Researcher: How does a nanobody grip a surface where arginines and lysines lie among exposed backbone and hydrophobic patches? That is the problem posed by the ribonuclease P protein component from Pseudomonadota.

The target sequence is: MARIARLKQRSEFLRAASQGRKWATRGLVLQAVPSPASDPPAGVPTEPRIGFTASKRVGGAVERNRAKRRLRAAVDRVIPDHAARGYDYVVIARPETLGRPFDALVGDLRAALGRLGLDRLAAPKDRDTGSPASEPPVPRRTSPEARNE

The starting nanobody is: QVQLVESGGGLVQPGGSLRLSCAASGFSFGLFRLNWVRQPPGKGLEWVSGIGPVTGATTYADSVEGRFTIIRDNDKKMVYLQMTSLKTEDTAVYYCAREGREGEEGPPIMLDVEGQGTQVTVSS

Predicted complex (target, then binder):
Amino acid sequence: MARIARLKQRSEFLRAASQGRKWATRGLVLQAVPSPASDPPAGVPTEPRIGFTASKRVGGAVERNRAKRRLRAAVDRVIPDHAARGYDYVVIARPETLGRPFDALVGDLRAALGRLGLDRLAAPKDRDTGSPASEPPVPRRTSPEARNE
Amino acid sequence: QVQLVESGGGLVQPGGSLRLSCAASGFSFGLFRLNWVRQPPGKGLEWVSGIGPVTGATTYADSVEGRFTIIRDNDKKMVYLQMTSLKTEDTAVYYCAREGREGEEGPPIMLDVEGQGTQVTVSS
Repeated sequence: MARIARLKQRSEFLRAASQGRKWATRGLVLQAVPSPASDPPAGVPTEPRIGFTASKRVGGAVERNRAKRRLRAAVDRVIPDHAARGYDYVVIARPETLGRPFDALVGDLRAALGRLGLDRLAAPKDRDTGSPASEPPVPRRTSPEARNE
Repeated sequence: QVQLVESGGGLVQPGGSLRLSCAASGFSFGLFRLNWVRQPPGKGLEWVSGIGPVTGATTYADSVEGRFTIIRDNDKKMVYLQMTSLKTEDTAVYYCAREGREGEEGPPIMLDVEGQGTQVTVSS
């Protein structure tokens, strides 16, 4: 539990935000990005690293620190068993994080992992399609600027 | 810059086969579900098939299931669509598409169509 590696540098958070995928739930937002290029021994993927952040909309420093503490507890419950290796994750507090029941935050984190295809305890086919992804997706044309999120 | 470049289209007779290719660049290919989408003449975009990044699990629109096979190659950053038993209603411009980077519970999953596509014409 206490051995979940942390993201600490601003550049690591910026990389997740600029290059990763993002899924918003009621109680949190999860970002995921492939780990930085490394050559893991014997083909073993790198262990997950986790960053925490909170927007100013959550509140002042006390509220943001409490929200991060709640998210860390949810991460400790979920990430060791569920999070796919080979990725960095950022968990972002939302205003709802403060008041949401803890078991619901745990569920939000698992749901976000499943939706991104990163829940390693899900069946392999379920990881790729995600539980809510059984509905057909909707195609749209995008502008060149929208591709640079 | 995200790029998806489709190729392999052509003119075939009903019952024929084609294999479409899509070369991808400018994004973390192995993080995204990838899809084929088509636009029949005079109609909007419709989803055809999708393939997941981790296990390669596939999904198909009812109209193509059993006839089309989607394949991905993460090392080459390629997606393919093997089409068999082609019908005249399969005539369309075919695009490969990536899921959007951002999403949330509630709205449907959006697919970003960015390429020029490749024309498939099935005609006697």

Modeller: All structures and outcomes here are computed predictions, untested by experiment. Numbering runs sequentially along each chain, without an antibody scheme. Every mutation is in the binder, and each trial is compared with the incumbent, the best design so far.

Researcher: Start with G52S, L111H and V113Y. Gly52 grazes target Asp128. Leu111 rests on target Pro137 and pairs its backbone with Val138 and Arg140, while Val113 packs and pairs with target Arg140. What happens?

Modeller: The variant is far less likely to bind, by the model, and has no reliable placement. Polar histidine or bulky tyrosine may disturb the backbone pairing, but the three effects cannot be separated.

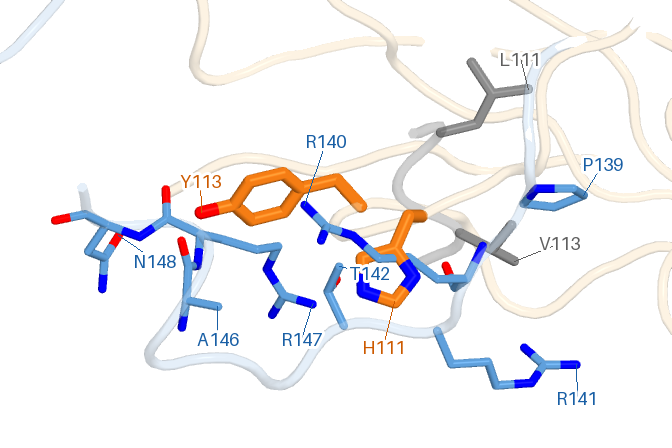
L111H and V113Y are overlaid on the incumbent's pose near target Pro139, Arg140 and Thr142, with old side chains gray, new ones orange and target residues blue. Dashes in these pictures mark polar contacts in a single prediction; the description keeps to bonds found in a majority of the models.

Researcher: What about G30N, R33N and G106Q? Gly30 brushes target Tyr87. Arg33 lies against target Asp128 and Thr129, hydrogen bonding to the former's backbone. Gly106 has no lasting contact.

Modeller: Predicted affinity is higher, and this becomes the incumbent. The Asn30 backbone bonds to target Tyr87, Asn33 lightly touches target Arg21 and Arg115 through Gly117, and Gln106 stays free. Binder Leu31 gains a backbone hydrogen bond to target Arg21 and contact with Val33, while binder Ile109 loses target Pro137. Shedding an arginine may suit these basic surroundings, though this trial isolates no mutation.

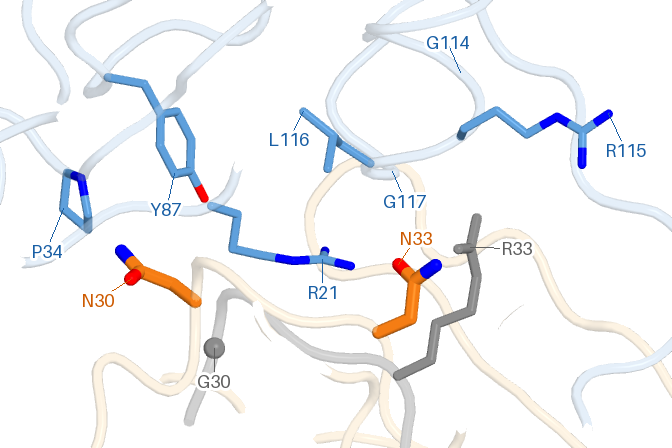
R33N and G30N appear with target Arg21, Tyr87 and Arg115.

Researcher: Asn33 only skims that patch around target Arg21 and Arg115. How does N33E fare?

Modeller: It is expected to hurt badly, leaving no dependable pose. Nearby arginines do not guarantee that an acid fits; perhaps the longer, charged side chain loses water without reaching a partner.

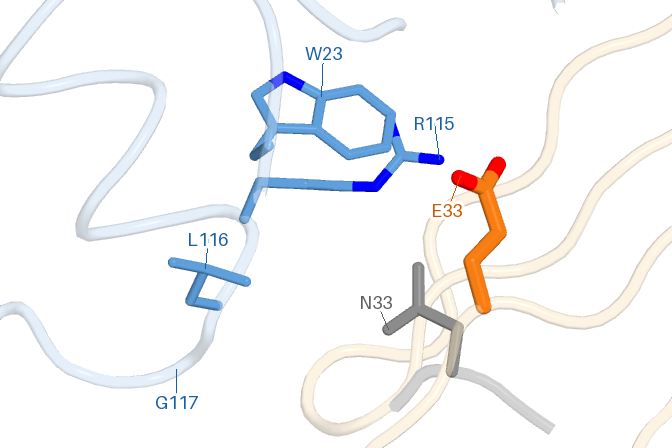
N33E is shown beside target Trp23, Arg115, Leu116 and Gly117.

Researcher: And L34M, where the leucine has no consistent target contact?

Modeller: Predicted affinity is about the same, so Leu34 stays. Methionine makes no steady contact either. Elsewhere, binder Asn33 and Thr58 bond to the backbones of target Arg115 and Pro124, respectively, and binder Thr55 meets target Ala122, all without evident benefit.

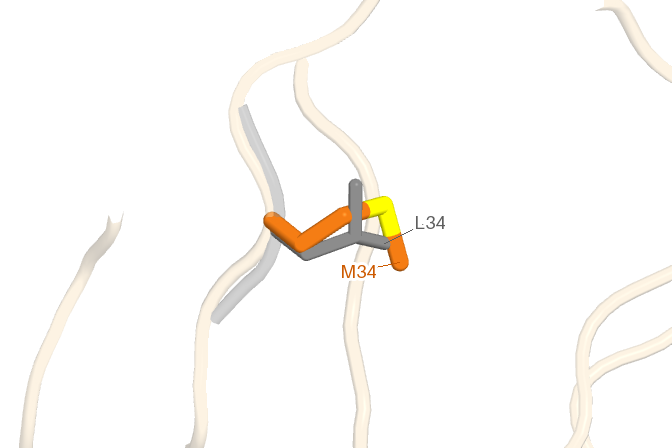
L34M is shown with no target residue near enough to draw.

Researcher: Ile109 leans on target Trp23 and pairs its backbone with Val138. What does I109Q do?

Modeller: It is predicted to be roughly neutral and is not kept. Glutamine preserves both contacts, presumably because its methylene groups can also lie against the ring.

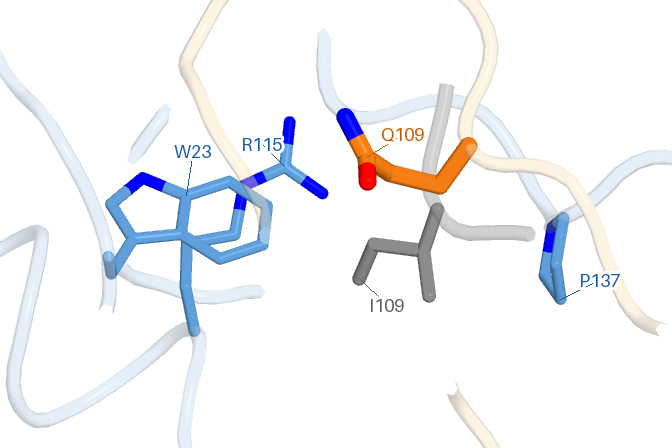
I109Q appears with target Trp23, Arg115 and Pro137.

Researcher: Next door, Pro108 sits against target Val138. What about P108Y?

Modeller: That is predicted to destabilize the complex. Tyrosine still meets Val138, and binder Glu105 even loses a close approach to the like-charged target Asp108, so contacts do not explain it. Proline's rigidity may help shape the loop.

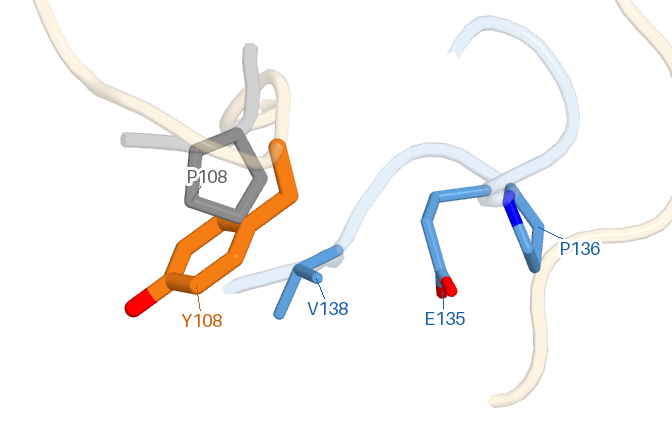
P108Y is drawn beside target Glu135, Pro136 and Val138.

Researcher: Consider P53M, R101W and E105R. Pro53 touches target Gly117. Arg101 bonds to the backbones of target Ala17, Ser18 and Gly20 and pairs with Lys22. Glu105 pairs with target Ala24, touches Thr25 and lies near Asp108.

Modeller: Predicted affinity is lower, and the pose shifts. Met53 meets target Tyr87 and Leu118, as does Trp101, which also covers target Arg21 and Ala32 through Pro34. Arg105 touches target Leu116 and bonds to the Arg115 backbone, but lies against positively charged Arg21. Other contacts rearrange, including loss of binder Asn30's bond to target Tyr87. The new packing probably cannot repay the lost backbone bonds.

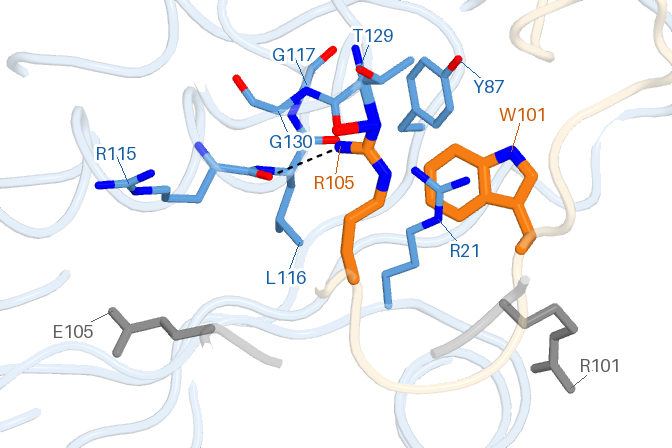
R101W and E105R appear with target Arg21, Tyr87, Arg115 and Leu116.

Researcher: How about L31Y, A57I and D112Y? Leu31 nestles among target Gly20, Arg21, Ala32, Val33, Pro34 and Tyr87. Ala57 grazes target Ala123 and Pro124. Asp112 forms a salt bridge with target Arg140 and touches Thr142.

Modeller: Together they are expected to hurt greatly, and no trustworthy arrangement emerges. Crowding the leucine's niche and removing the salt bridge are both plausible causes, though neither is isolated.

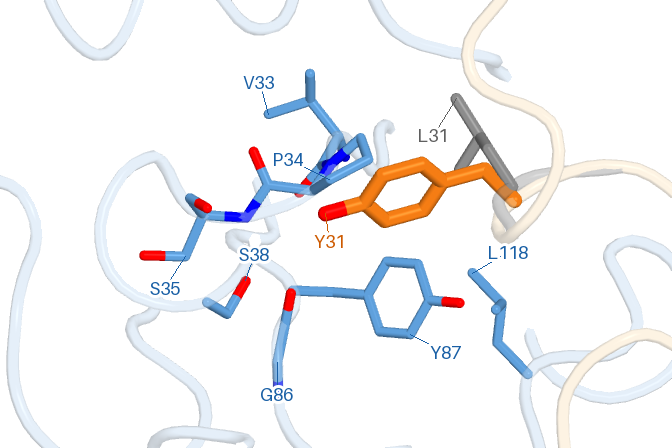
L31Y is overlaid on the incumbent's pose near target Val33, Pro34 and Tyr87.

Researcher: Take N33I, R101K and L111F. Asn33 skims the target's Arg115 patch, Arg101 holds the target backbone around Gly20, and Leu111 rests on target Pro137 while pairing with Val138 and Arg140.

Modeller: By the model, binding is much less likely, and the binder's position is uncertain. A branched hydrophobe at 33 or a ring at 111 may fit poorly, but this trial cannot assign blame.

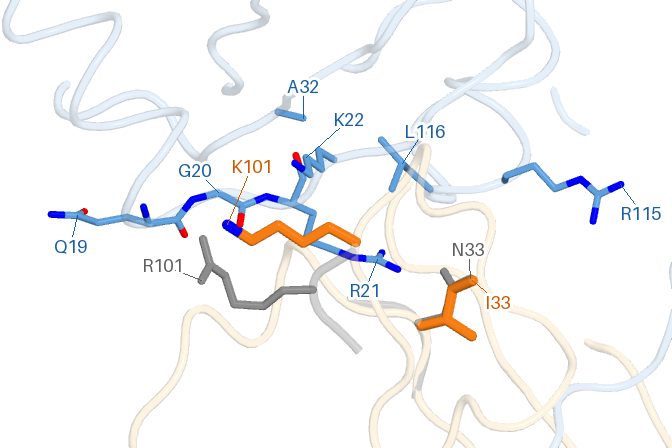
R101K and N33I are superimposed on the incumbent's pose near target Gly20, Arg21 and Arg115.

Researcher: What if R101K comes with E104S and M110R? Besides Arg101's bonds to the backbone, Glu104 brushes target Trp23 and Ala24, and Met110 lies across target Val138 and Arg140.

Modeller: Predicted affinity hardly moves, and the incumbent stays. Lys101 keeps the bonds to target Ser18 and Lys22, losing those to Ala17 and Gly20. Ser104 touches target Ala24, and Arg110 touches target Arg140. Lysine seems tolerable here, which points toward N33I or L111F in the previous trial.

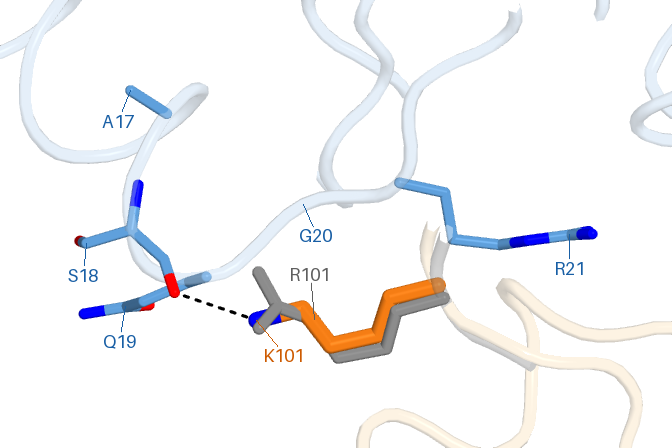
R101K is shown with target Ala17 through Arg21.

Researcher: And L111E alone, replacing the leucine that covers target Pro137 and pairs with Val138 and Arg140?

Modeller: It is predicted to destabilize the complex severely, with no credible pose. Charge probably suits this hydrophobic contact poorly. The variants carrying histidine or phenylalanine here also fit a preference for leucine's shape and chemistry, though both have other mutations.

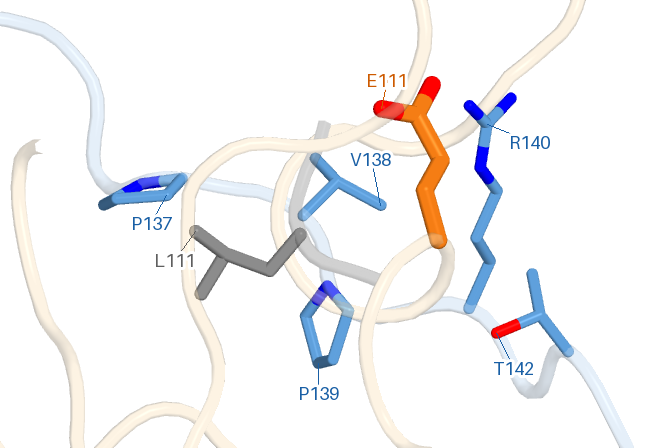
L111E is laid onto the incumbent's pose beside target Pro137 through Arg140.

Researcher: Gly103 makes backbone hydrogen bonds with target Lys22 and Ala24. What follows from G103D?

Modeller: Predicted affinity is far lower, and the binder cannot be placed with confidence. Despite the nearby lysine, this pairing may need glycine's small size or its freedom of backbone angles.

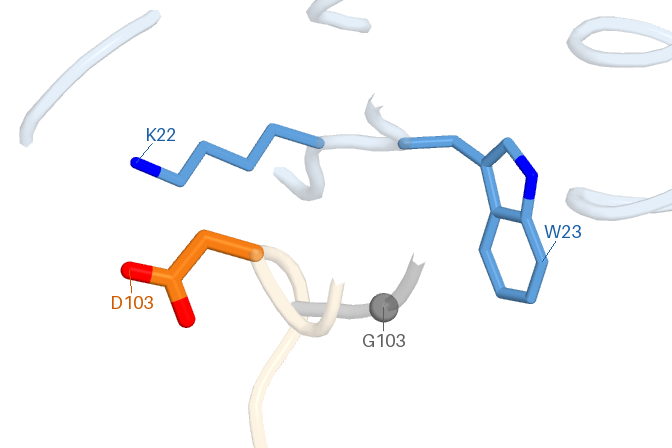
G103D is overlaid on the incumbent's pose near target Lys22 and Trp23.

Researcher: Gln106 has no steady partner on the target. What about Q106G, restoring the starting residue?

Modeller: It is expected to help and joins the incumbent. Glycine has no steady partner either, so contacts offer no explanation; it may let the loop turn more easily. A favorable group of mutations can evidently include one worth undoing.

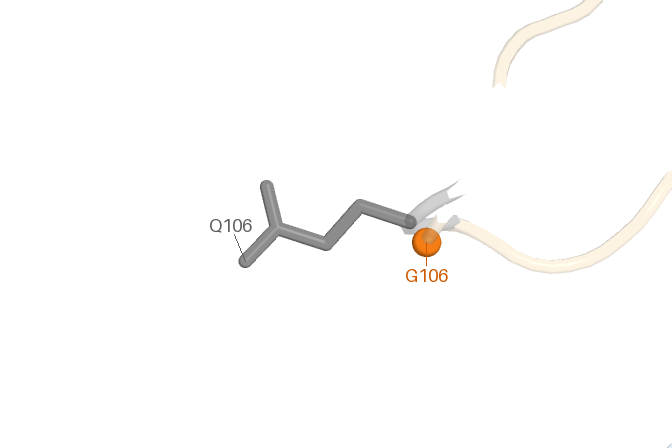
Q106G is shown with no target residue within drawing range.

Researcher: What does M110R do by itself, given methionine's contact with target Val138 and Arg140?

Modeller: The variant is about as likely to bind, by the model, so Met110 remains. Arginine only grazes those residues, suggesting that close packing here contributes little.

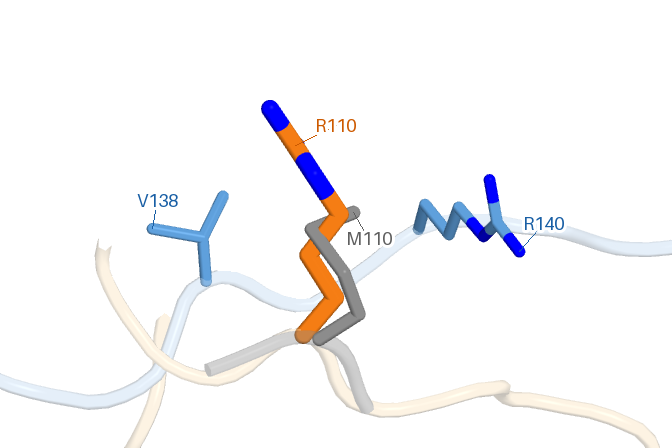
M110R appears beside target Val138 and Arg140.

Researcher: Val113 now pairs its backbone with target Arg140 and Thr142 and rests against that arginine. How does V113I compare?

Modeller: Predicted affinity is essentially unchanged, and valine stays. The Ile113 backbone still bonds to both residues, probably because a similar branched side chain supports the same extended shape.

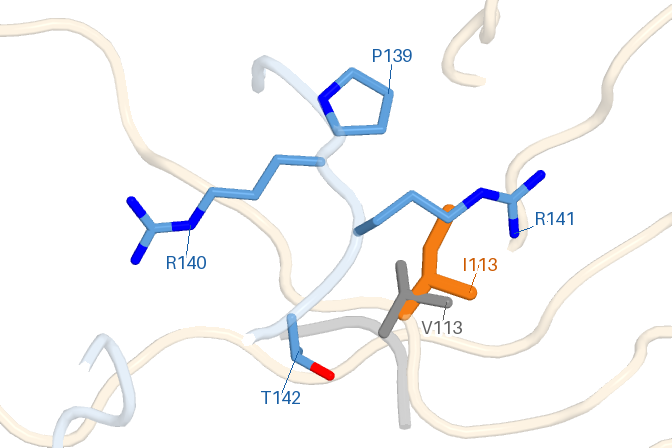
V113I is drawn with target Pro139 through Thr142.

Researcher: Phe32 lies against target Arg21. What happens with F32M?

Modeller: Predicted affinity drops sharply, and no convincing pose remains. An aromatic ring offers arginine a flat face and possible cation-pi attraction, which flexible methionine presumably cannot replace.

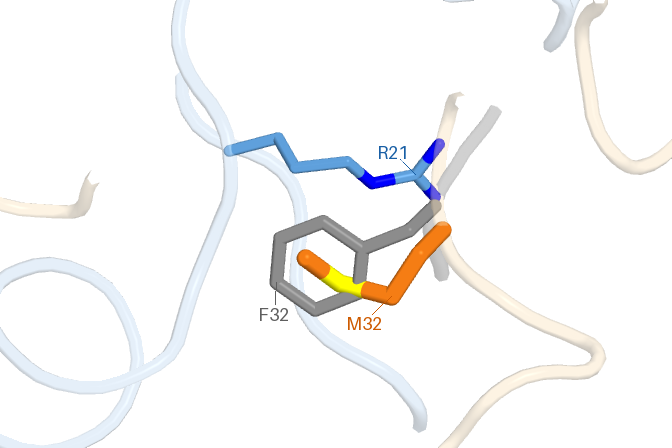
F32M is shown next to target Arg21.

Researcher: Asn30 bonds to target Tyr87 through its backbone. What about returning to glycine with N30G?

Modeller: That is expected to hurt, so Asn30 stays. Glycine keeps the bond, leaving the loss unexplained by contacts. It may loosen the loop that presents binder Leu31 and Phe32.

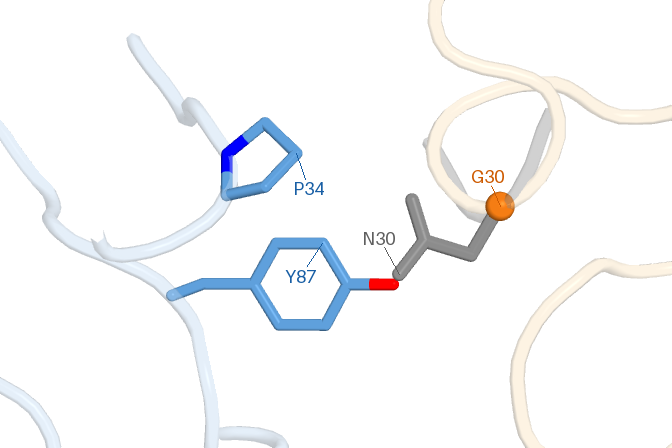
N30G appears with target Pro34 and Tyr87.

Researcher: And P107E, where the proline makes no persistent target contact?

Modeller: It is predicted to stabilize the complex and is carried forward. Glu107 also lacks a persistent contact, so the reason is uncertain. Long-range attraction to the basic target or a less constrained loop could contribute.

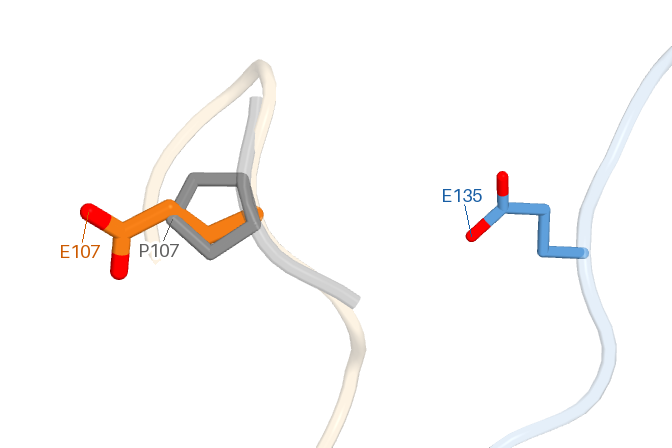
P107E is shown near target Glu135.

Researcher: Which design comes out best overall?

Modeller: The one carrying G30N, R33N and P107E. By the model, it is far more likely to bind than the start, and its interface is confidently predicted.

Its sequence is: QVQLVESGGGLVQPGGSLRLSCAASGFSFNLFNLNWVRQPPGKGLEWVSGIGPVTGATTYADSVEGRFTIIRDNDKKMVYLQMTSLKTEDTAVYYCAREGREGEEGEPIMLDVEGQGTQVTVSS

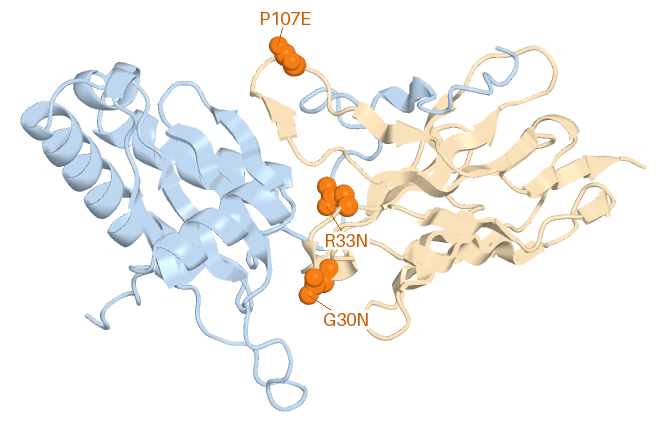
The whole final complex is shown with the target pale blue, the binder pale orange and side chains that differ from the start as orange spheres.

Researcher: What does this target want from a binder?

Modeller: The predictions favor backbone pairing along two target strands. Binder Arg101, Gly103 and Glu105 pair with target Lys22 and Ala24, while binder Ile109, Leu111 and Val113 pair with target Val138, Arg140 and Thr142. The clearest side-chain preferences are glycine at 103, leucine at 111 and aromatic Phe32 against target Arg21. Binder Leu31 in its hydrophobic niche and Asp112 opposite target Arg140 look worth keeping, although they are only changed together. Binder Val37, Leu45 and Trp47 add packing along target Pro136 through Arg141, but are never varied.

In the binder's loops, the predictions prefer asparagine at 30 and 33, glycine at 106, glutamate at 107 and proline at 108. They tolerate methionine at 34, glutamine at 109, arginine at 110 and isoleucine at 113. They disfavor the combinations that put large rings at 31, 101, 111 or 113, and they argue against adding acids simply because the target is basic: one is expected to help at 107, away from direct contact, but to hurt badly at 33, 103 or 111.